Researcher: The target is an N-acetyltransferase domain-containing protein from Bacteroidota.

Target sequence: MDNLHYRTMRAGDQEVVKGMILAFYEEAGGGEFMNAGMVERTFEQLARHPDYGSVVVFEAAGRIIGYALLINFWSNEYGGIVLNIDELYVVPDRRGGGVGTAFIGHLAAGHLGDFAALKLEVLPYNRRALRLYQKLGFEKSDRDFLMRVKPWEGRPQP

Starting binder: RTRVRVRFRDDGEVVTIESTALLNTFQRSSGATLYVFEAEDEDGDTYLAFVSVKDDTGRVSDVLVIRQSDGVAFEDENIDVVFLDEQ

Backbone model:
């Protein structure tokens, strides 16, 4: 009941959001491959290159209760900007109440800018979220996602 | 289709919302069109309504309503949808 709203992260939010990003990776099983320095580098990159994307904070009653990391790109196939929800996190005590789904609905409504497509990744075990995202218009890709990672300074080594 | 009325239940109470704007449309690969409406109830509380309509039959195939104040979603199969465009 606390007036949920979405806004771009401000400099004063960075410590809270950094903590949430670290928690996001810890929960996903990749926490050993994410650290504060990597998060700070991402914030610096988005500040210098706002066309790369942004961090949106979810706020209720003056409390940040989650975030989304949008990493956007131009798509020749769709003829425009793809809004890519790269990370989506809601604090544990607010999960199951619809905050994440409502954020995605907010994007789909055009409230955070125009787009040619929305993109997200969902783990297959999250069946309720997948069903709700399909009601929001998402369709499963018929293509594999392949990644070849180049080593870089600052990335934790095996 | 640019106007809609939706009725759904919120904890047993019937809520009626009417669109104030058609915000977006998306063509689905399944042969349906998804309409995204902004809407209000009689108290002025705002909602988003996502309504999928089968292109071949004109029938509503799926509905999701989101109350914007708290993000609560309503997806009951008994949600009633009426398009108000034709006079």
């Amino acid at each position: 009941m606390d007036n949920l709203h979405y806004r771009t992260m401000r400099a004063g939010d960075q410590e809270v959001v950094k903590g949430m990003i670290l928690a996001f990776y810890e929960e996903a099983g990749g926490g050993e491959f994410m650290n504060a320095g990597m998060v700070e580098r991402t914030f610096e990159q988005l500040a210098r290159h706002p066309d790369y994307g942004s961090v949106v904070v979810f706020e209720a009653a003056g409390r940040i209760i989650g975030y989304a990391l949008l990493i956007n790109f131009w798509s020749n196939e769709y003829g425009g900007i793809v809004l890519n929800i790269d990370e989506l996190y809601v604090v544990p005590d607010r999960r199951g109440g619809g905050v994440g789904t409502a954020f995605i609905g907010h994007l789909a409504a055009g409230h955070l800018g125009d787009f040619a497509a929305l993109k997200l990744e969902v783990l297959p075990y999250n069946r309720r979220a997948l069903r709700l995202y399909q009601k929001l218009g998402f369709e499963k890709s018929d293509r594999d996602f392949l990644m070849r990672v180049k080593p870089w300074e600052g990335r934790p080594q095996p | 289709r640019t106007r809609v009325r939706v009725r759904f239940r919120d904890d047993g109470e019937v809520v009626t919302i009417e669109s104030t704007a058609l915000l977006n449309t998306f063509q689905r690969s399944s042969g349906a069109t998804l309409y995204v409406f902004e809407a209000e109830d009689e108290d002025g509380d705002t909602y988003l309504a996502f309504v999928s309509v089968k292109d071949d039959t004109g029938r509503v195939s799926d509905v999701l309503v989101i109350r914007q104040s708290d993000g609560v979603a309503f997806e009951d199969e008994n949600i009633d949808v009426v398009f108000l465009d034709e006079q």

Modeller: All structures and binding changes here are computational predictions, not measurements.

Researcher: What happens with R28K and S29K in the binder?

Modeller: Predicted affinity is about the same, so the parent sequence stays. On strand 2, R28 hydrogen-bonds to the backbone of target Q134, which K28 only grazes. In the following loop, K29 loses serine's side-chain hydrogen bond to target E139 but keeps the backbone one and packs against that residue.

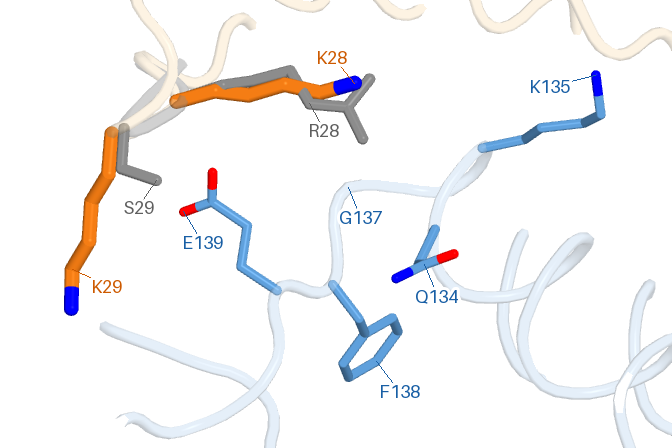
R28K and S29K near target Q134, G137 and E139, with old side chains gray, new ones orange and target residues blue. Only one of the repeated predictions is pictured each time, with dashes for its possible hydrogen bonds; the text counts only contacts that most of the models share.

Researcher: And I66Q, on strand 5?

Modeller: It is expected to bind much as before and is not kept. Isoleucine packs against A102 in a target helix, whereas glutamine hydrogen-bonds to the backbone of neighbouring T101. One contact may offset the other.

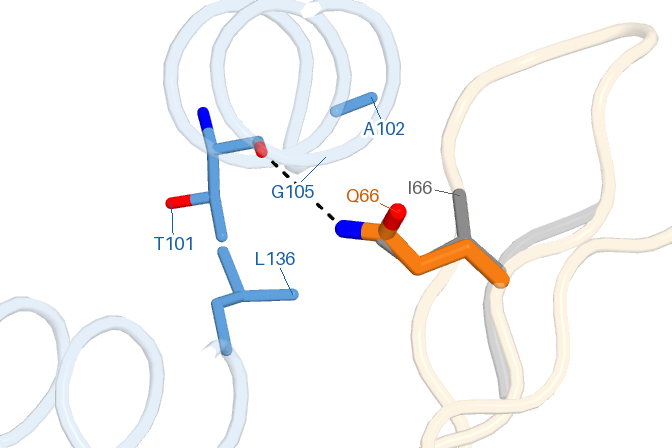
I66Q beside target T101 and A102.

Researcher: How does D62Y fare, on the same strand?

Modeller: It is predicted to bind worse. D62 packs against target K135 and forms a salt bridge with it. Tyrosine still packs there and hydrogen-bonds to the lysine's backbone, but lacks the charge. New salt bridges from binder R28 and E75 apparently do not compensate.

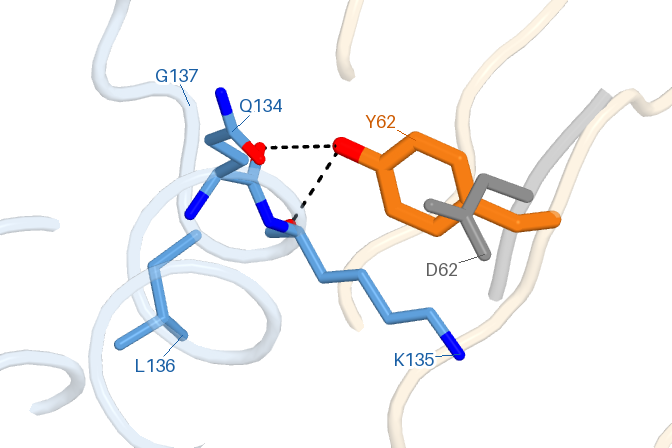
D62Y beside target K135.

Researcher: What about F50L with D70Q?

Modeller: The modelled interface deteriorates. On strand 4, F50 lies against target G105, A108 and L136, while the smaller leucine scarcely reaches L136. Loop residue 70 goes from marginal contact to packing on target M1. Losing the ring's coverage is a plausible cause, though the edits are not separated.

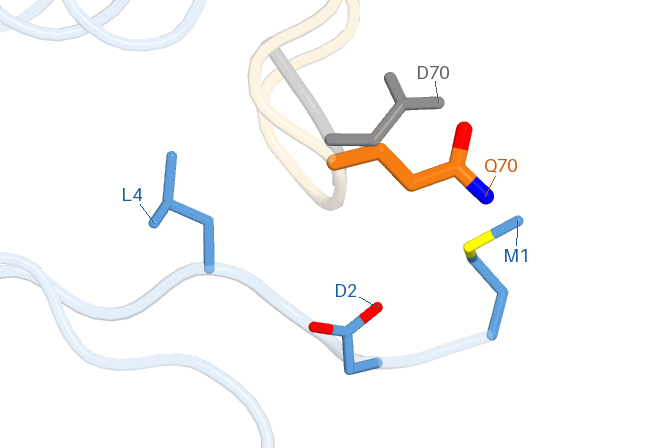
D70Q near target M1, D2 and L4.

Researcher: What does N24Q do, on strand 2?

Modeller: It is expected to enhance affinity, and this mutant becomes the parent sequence. The contacts do not explain why. Asparagine hydrogen-bonds to the backbone of target A108, whereas the longer glutamine merely brushes A108, A109 and G110. Binder L23 and F26 also lose some packing.

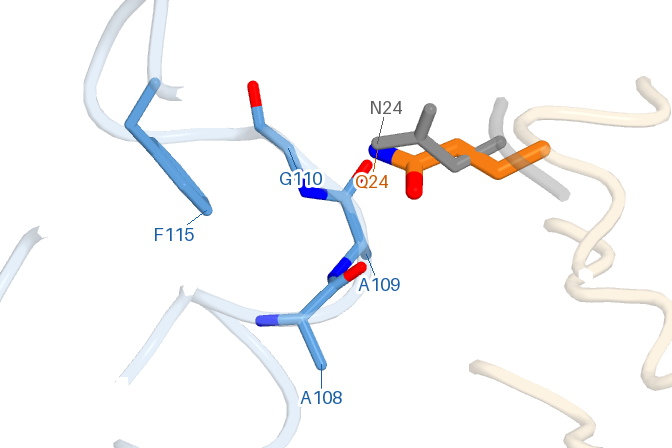
N24Q near target A108, A109 and G110.

Researcher: Suppose we add D62Q and E75K.

Modeller: Predicted affinity is far lower, with no reliable bound arrangement. In the parent sequence, D62 pairs with target K135, and loop residue E75 pairs with target R128 and R131 while packing on L132. Removing both acids and adding a positive charge probably clashes with this basic helix.

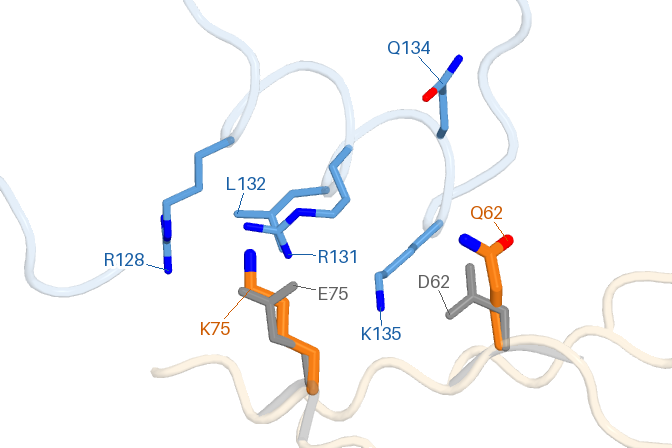
D62Q and E75K, overlaid on the parent's pose, near target R128, R131 and K135.

Researcher: And D62V together with G71L?

Modeller: That is expected to be a much weaker binder. Valine has no lasting contact where aspartate held target K135. On strand 6, leucine replaces a barely engaged glycine and packs on target L4, H5 and Y6. Binder L48, F50 and L64 each lose packing, which suggests the sheet shifts.

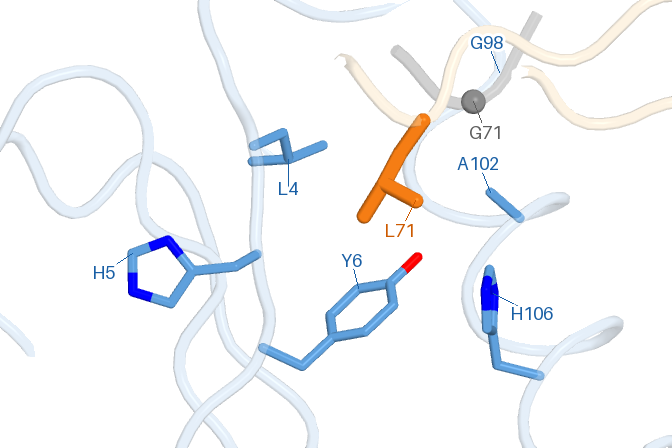
G71L near target L4, H5 and Y6.

Researcher: What comes of D62S with L64E?

Modeller: The modelled interface deteriorates sharply, and the binder's placement becomes uncertain. Serine cannot form aspartate's salt bridge with target K135. On the same strand, L64 packs against target K135 and L136, so glutamate would put a charge on a largely nonpolar patch. Either could contribute.

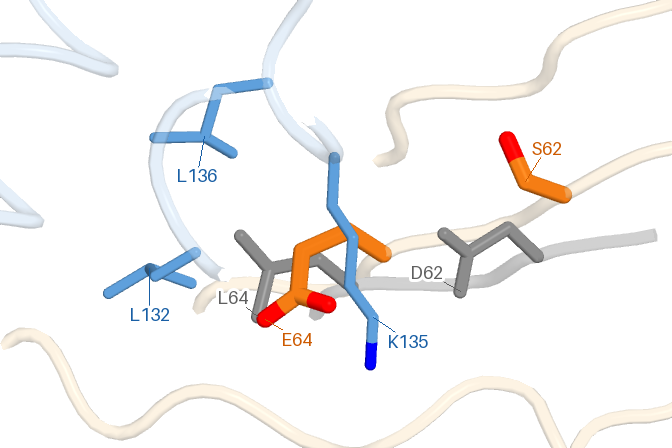
D62S and L64E near target L132, K135 and L136.

Researcher: How about L34N and L48S?

Modeller: This mutant is predicted to bind far worse. Position 34, on strand 3, only skims the target around K135 and G137 with either side chain. On strand 4, L48 packs on target A109, and serine loses that contact. Stripping two leucines from the sheet may also unsettle the binder itself.

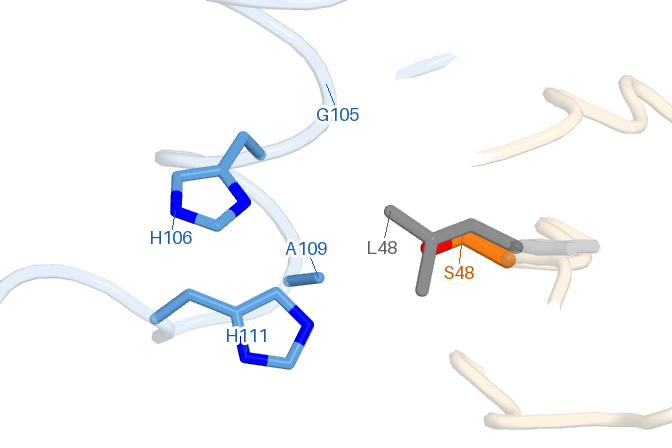
L48S near target A109 and H111.

Researcher: What does E75D do?

Modeller: Predicted affinity hardly moves, so the parent sequence is unchanged. The shorter aspartate gives up the salt bridges to target R128 and R131 and the contact with L132, packing on K135 instead. Keeping a negative charge near this helix may matter more than the exact pairing.

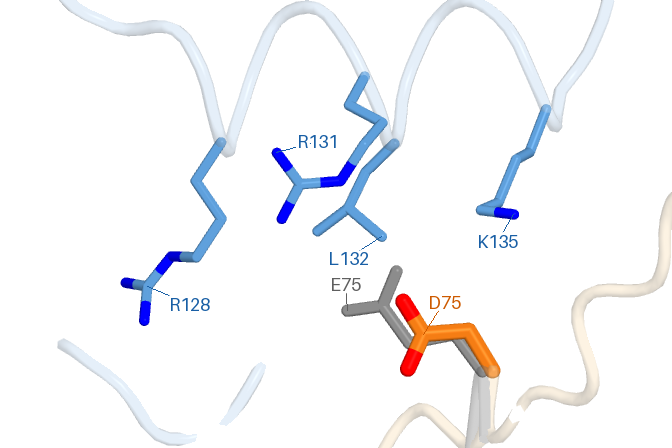
E75D near target R128, R131, L132 and K135.

Researcher: And Q24F combined with I66V?

Modeller: The pair is expected to reduce affinity greatly, leaving no dependable pose. Q24 sits lightly against target A108 to G110, where a rigid ring might not fit, and valine has less reach than the isoleucine resting on target A102. Neither can be singled out.

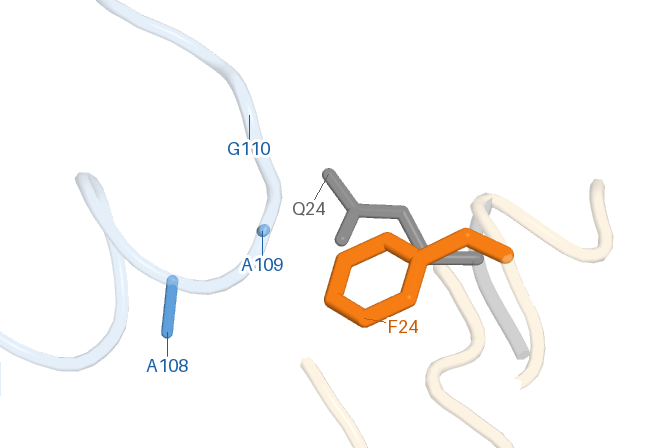
Q24F, overlaid on the parent's pose, near target A108, A109 and G110.

Researcher: What if the edit is D62G?

Modeller: Predicted affinity is lower. Without a side chain, position 62 loses both its packing and its salt bridge with target K135. Tyrosine keeps the packing and is also predicted to bind worse, so the charge seems to matter.

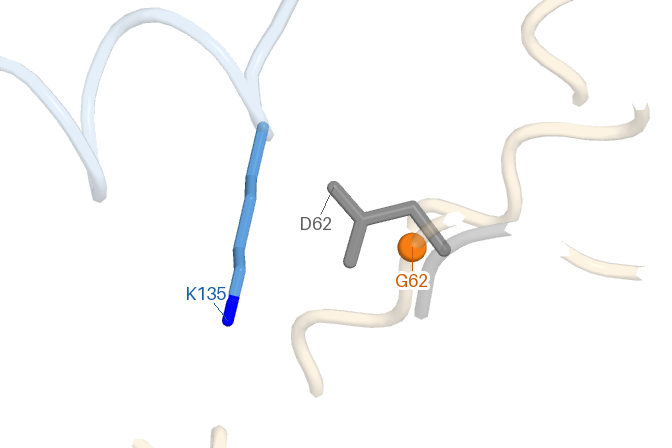
D62G beside target K135.

Researcher: How does E75R compare?

Modeller: It is expected to be a far weaker binder, and no bound position is trustworthy. Arginine replaces the acid that pairs with target R128 and R131. Since aspartate is tolerated, repulsion between like charges is the likely reason.

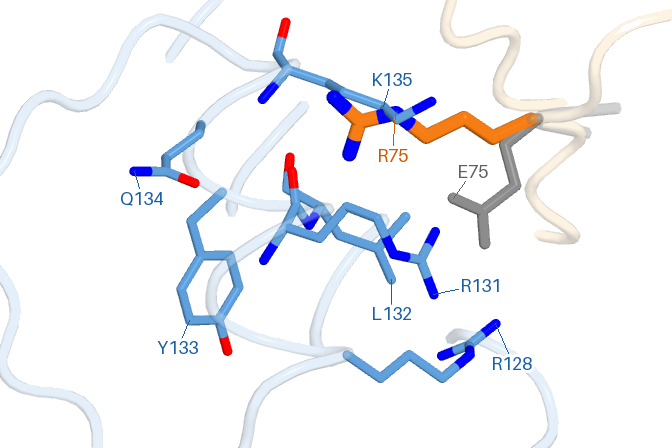
E75R, overlaid on the parent's pose, near target R128, R131 and K135.

Researcher: What about F50Y?

Modeller: It is predicted to bind worse. Tyrosine still packs on target G105 and L136 and adds a hydrogen bond to the G105 backbone, but loses A108. Burying a hydroxyl on this nonpolar patch may cost more than the bond returns.

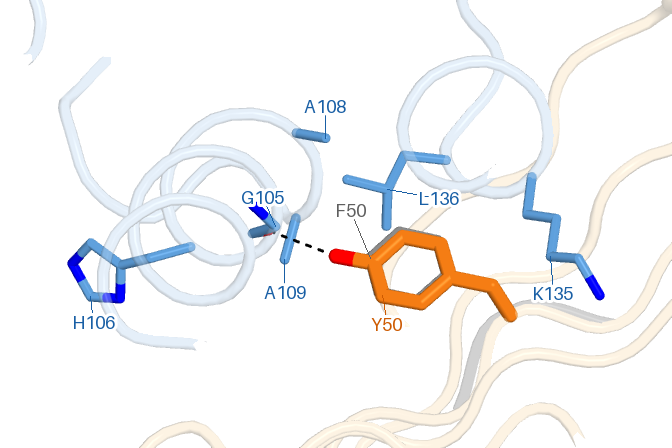
F50Y near target G105, A108 and L136.

Researcher: And I66K?

Modeller: Predicted affinity drops steeply, and the binder has no well-defined placement. Isoleucine's packing on target A102 can be traded for glutamine's hydrogen bond, so polarity alone is unlikely to be the problem. This spot more probably resists a long, positively charged side chain.

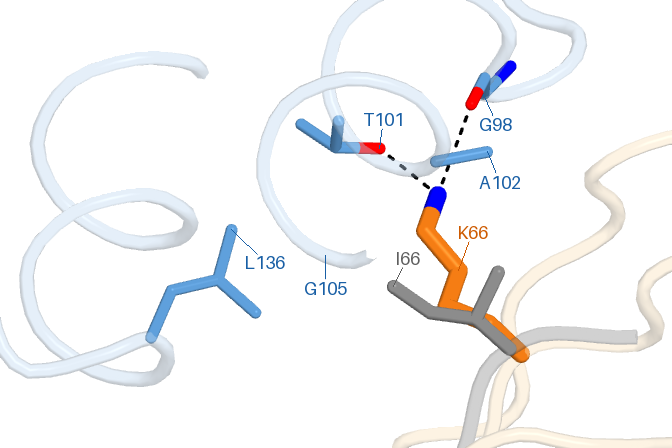
I66K near target T101 and A102.

Researcher: What does V63E do, on strand 5?

Modeller: No real change in affinity is expected, and it is not carried forward. Both side chains have only glancing contact with target K135. Neighbours along a strand alternate sides, so position 63 probably points away from the face that 62 and 64 present.

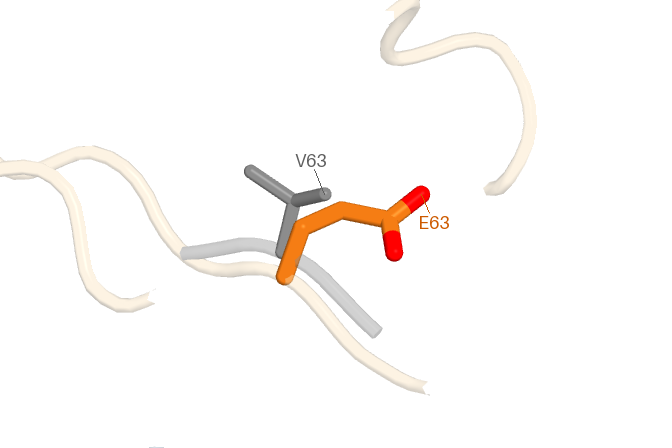
V63E, with no target residue close enough to be drawn.

Researcher: How do V72A and A73V fare, on strand 6?

Modeller: The modelled interface improves, and both join the parent sequence. Position 72 remains barely in touch with target G97. A73 has no stable contact, but the larger valine packs on target G98 and T101. Binder Q24 also gains a hydrogen bond to the backbone of target A108. The added packing plausibly helps, though neither edit appears alone.

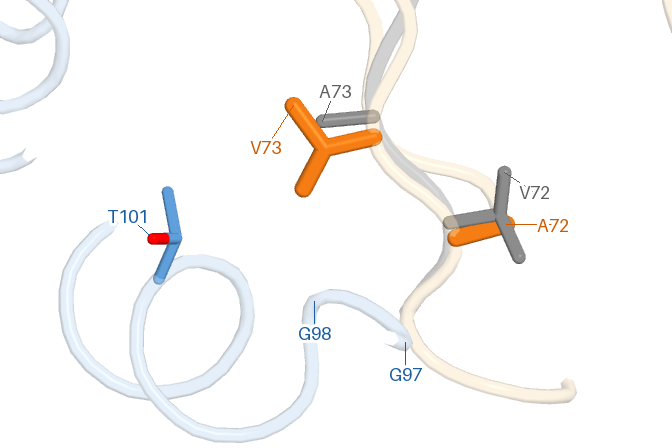
V72A and A73V near target G97, G98 and T101.

Researcher: And F26K with E75D?

Modeller: This mutant is expected to be a stronger binder and becomes the parent sequence. On strand 2, lysine packs on target G137 as phenylalanine does. E75 now forms salt bridges with target R128, R131 and K135. Aspartate keeps only the one to R128, still packs on L132, and adds a backbone hydrogen bond to K135. E75D alone is neutral in an earlier background, so the source of the gain is unclear.

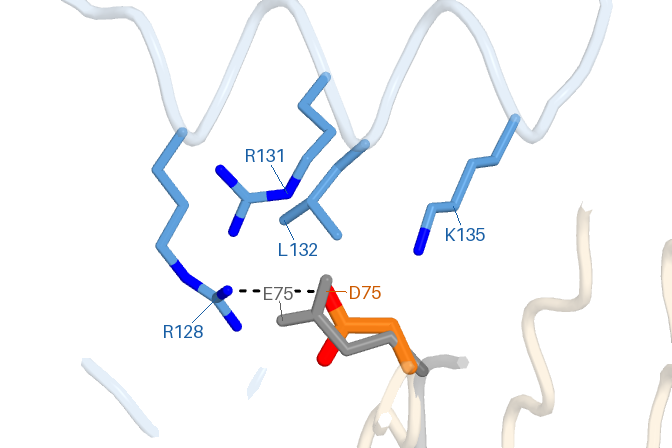
E75D beside target R128, R131, L132 and K135.

Researcher: Which design is best overall?

Modeller: That last mutant, carrying N24Q, F26K, V72A, A73V and E75D. It is predicted to bind far better than the start, with a confidently modelled interface.

Final binder: RTRVRVRFRDDGEVVTIESTALLQTKQRSSGATLYVFEAEDEDGDTYLAFVSVKDDTGRVSDVLVIRQSDGAVFDDENIDVVFLDEQ

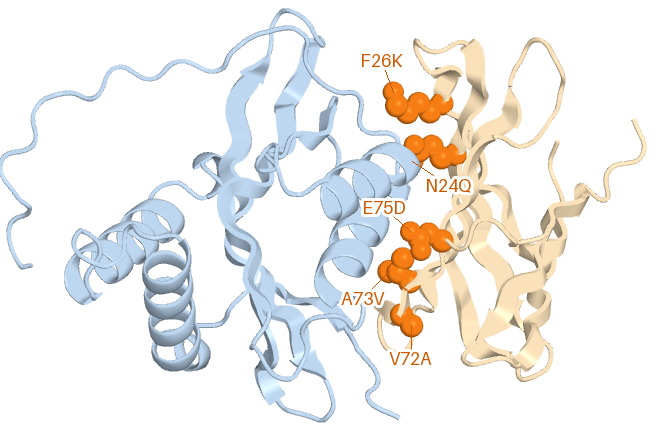
The final complex, with the target pale blue, the binder pale orange and side chains that differ from the start as orange spheres.

Researcher: So what does this target want from a binder?

Modeller: The predictions favor a nonpolar sheet face against the target's helices. Binder F50 covers target G105, A108 and L136, V36 and L48 meet A109, L64 lies on L132, K135 and L136, I66 meets A102, and V73 reaches G98 and T101.

They also favor acids facing the target's basic helix: aspartate at binder 62, although it only packs on K135 in the final model, and aspartate or glutamate at 75. Around the edge, binder Q24, R28, S29 and S69 supply hydrogen bonds, largely to the target's backbone, with glutamine preferred over asparagine at 24.

The predictions argue against positive charge at binder 66 or 75, replacing D62, and adding a hydroxyl to F50. Shrinking L48 or F50, or putting a charge at 64, also looks unfavorable, though that evidence comes only from paired edits.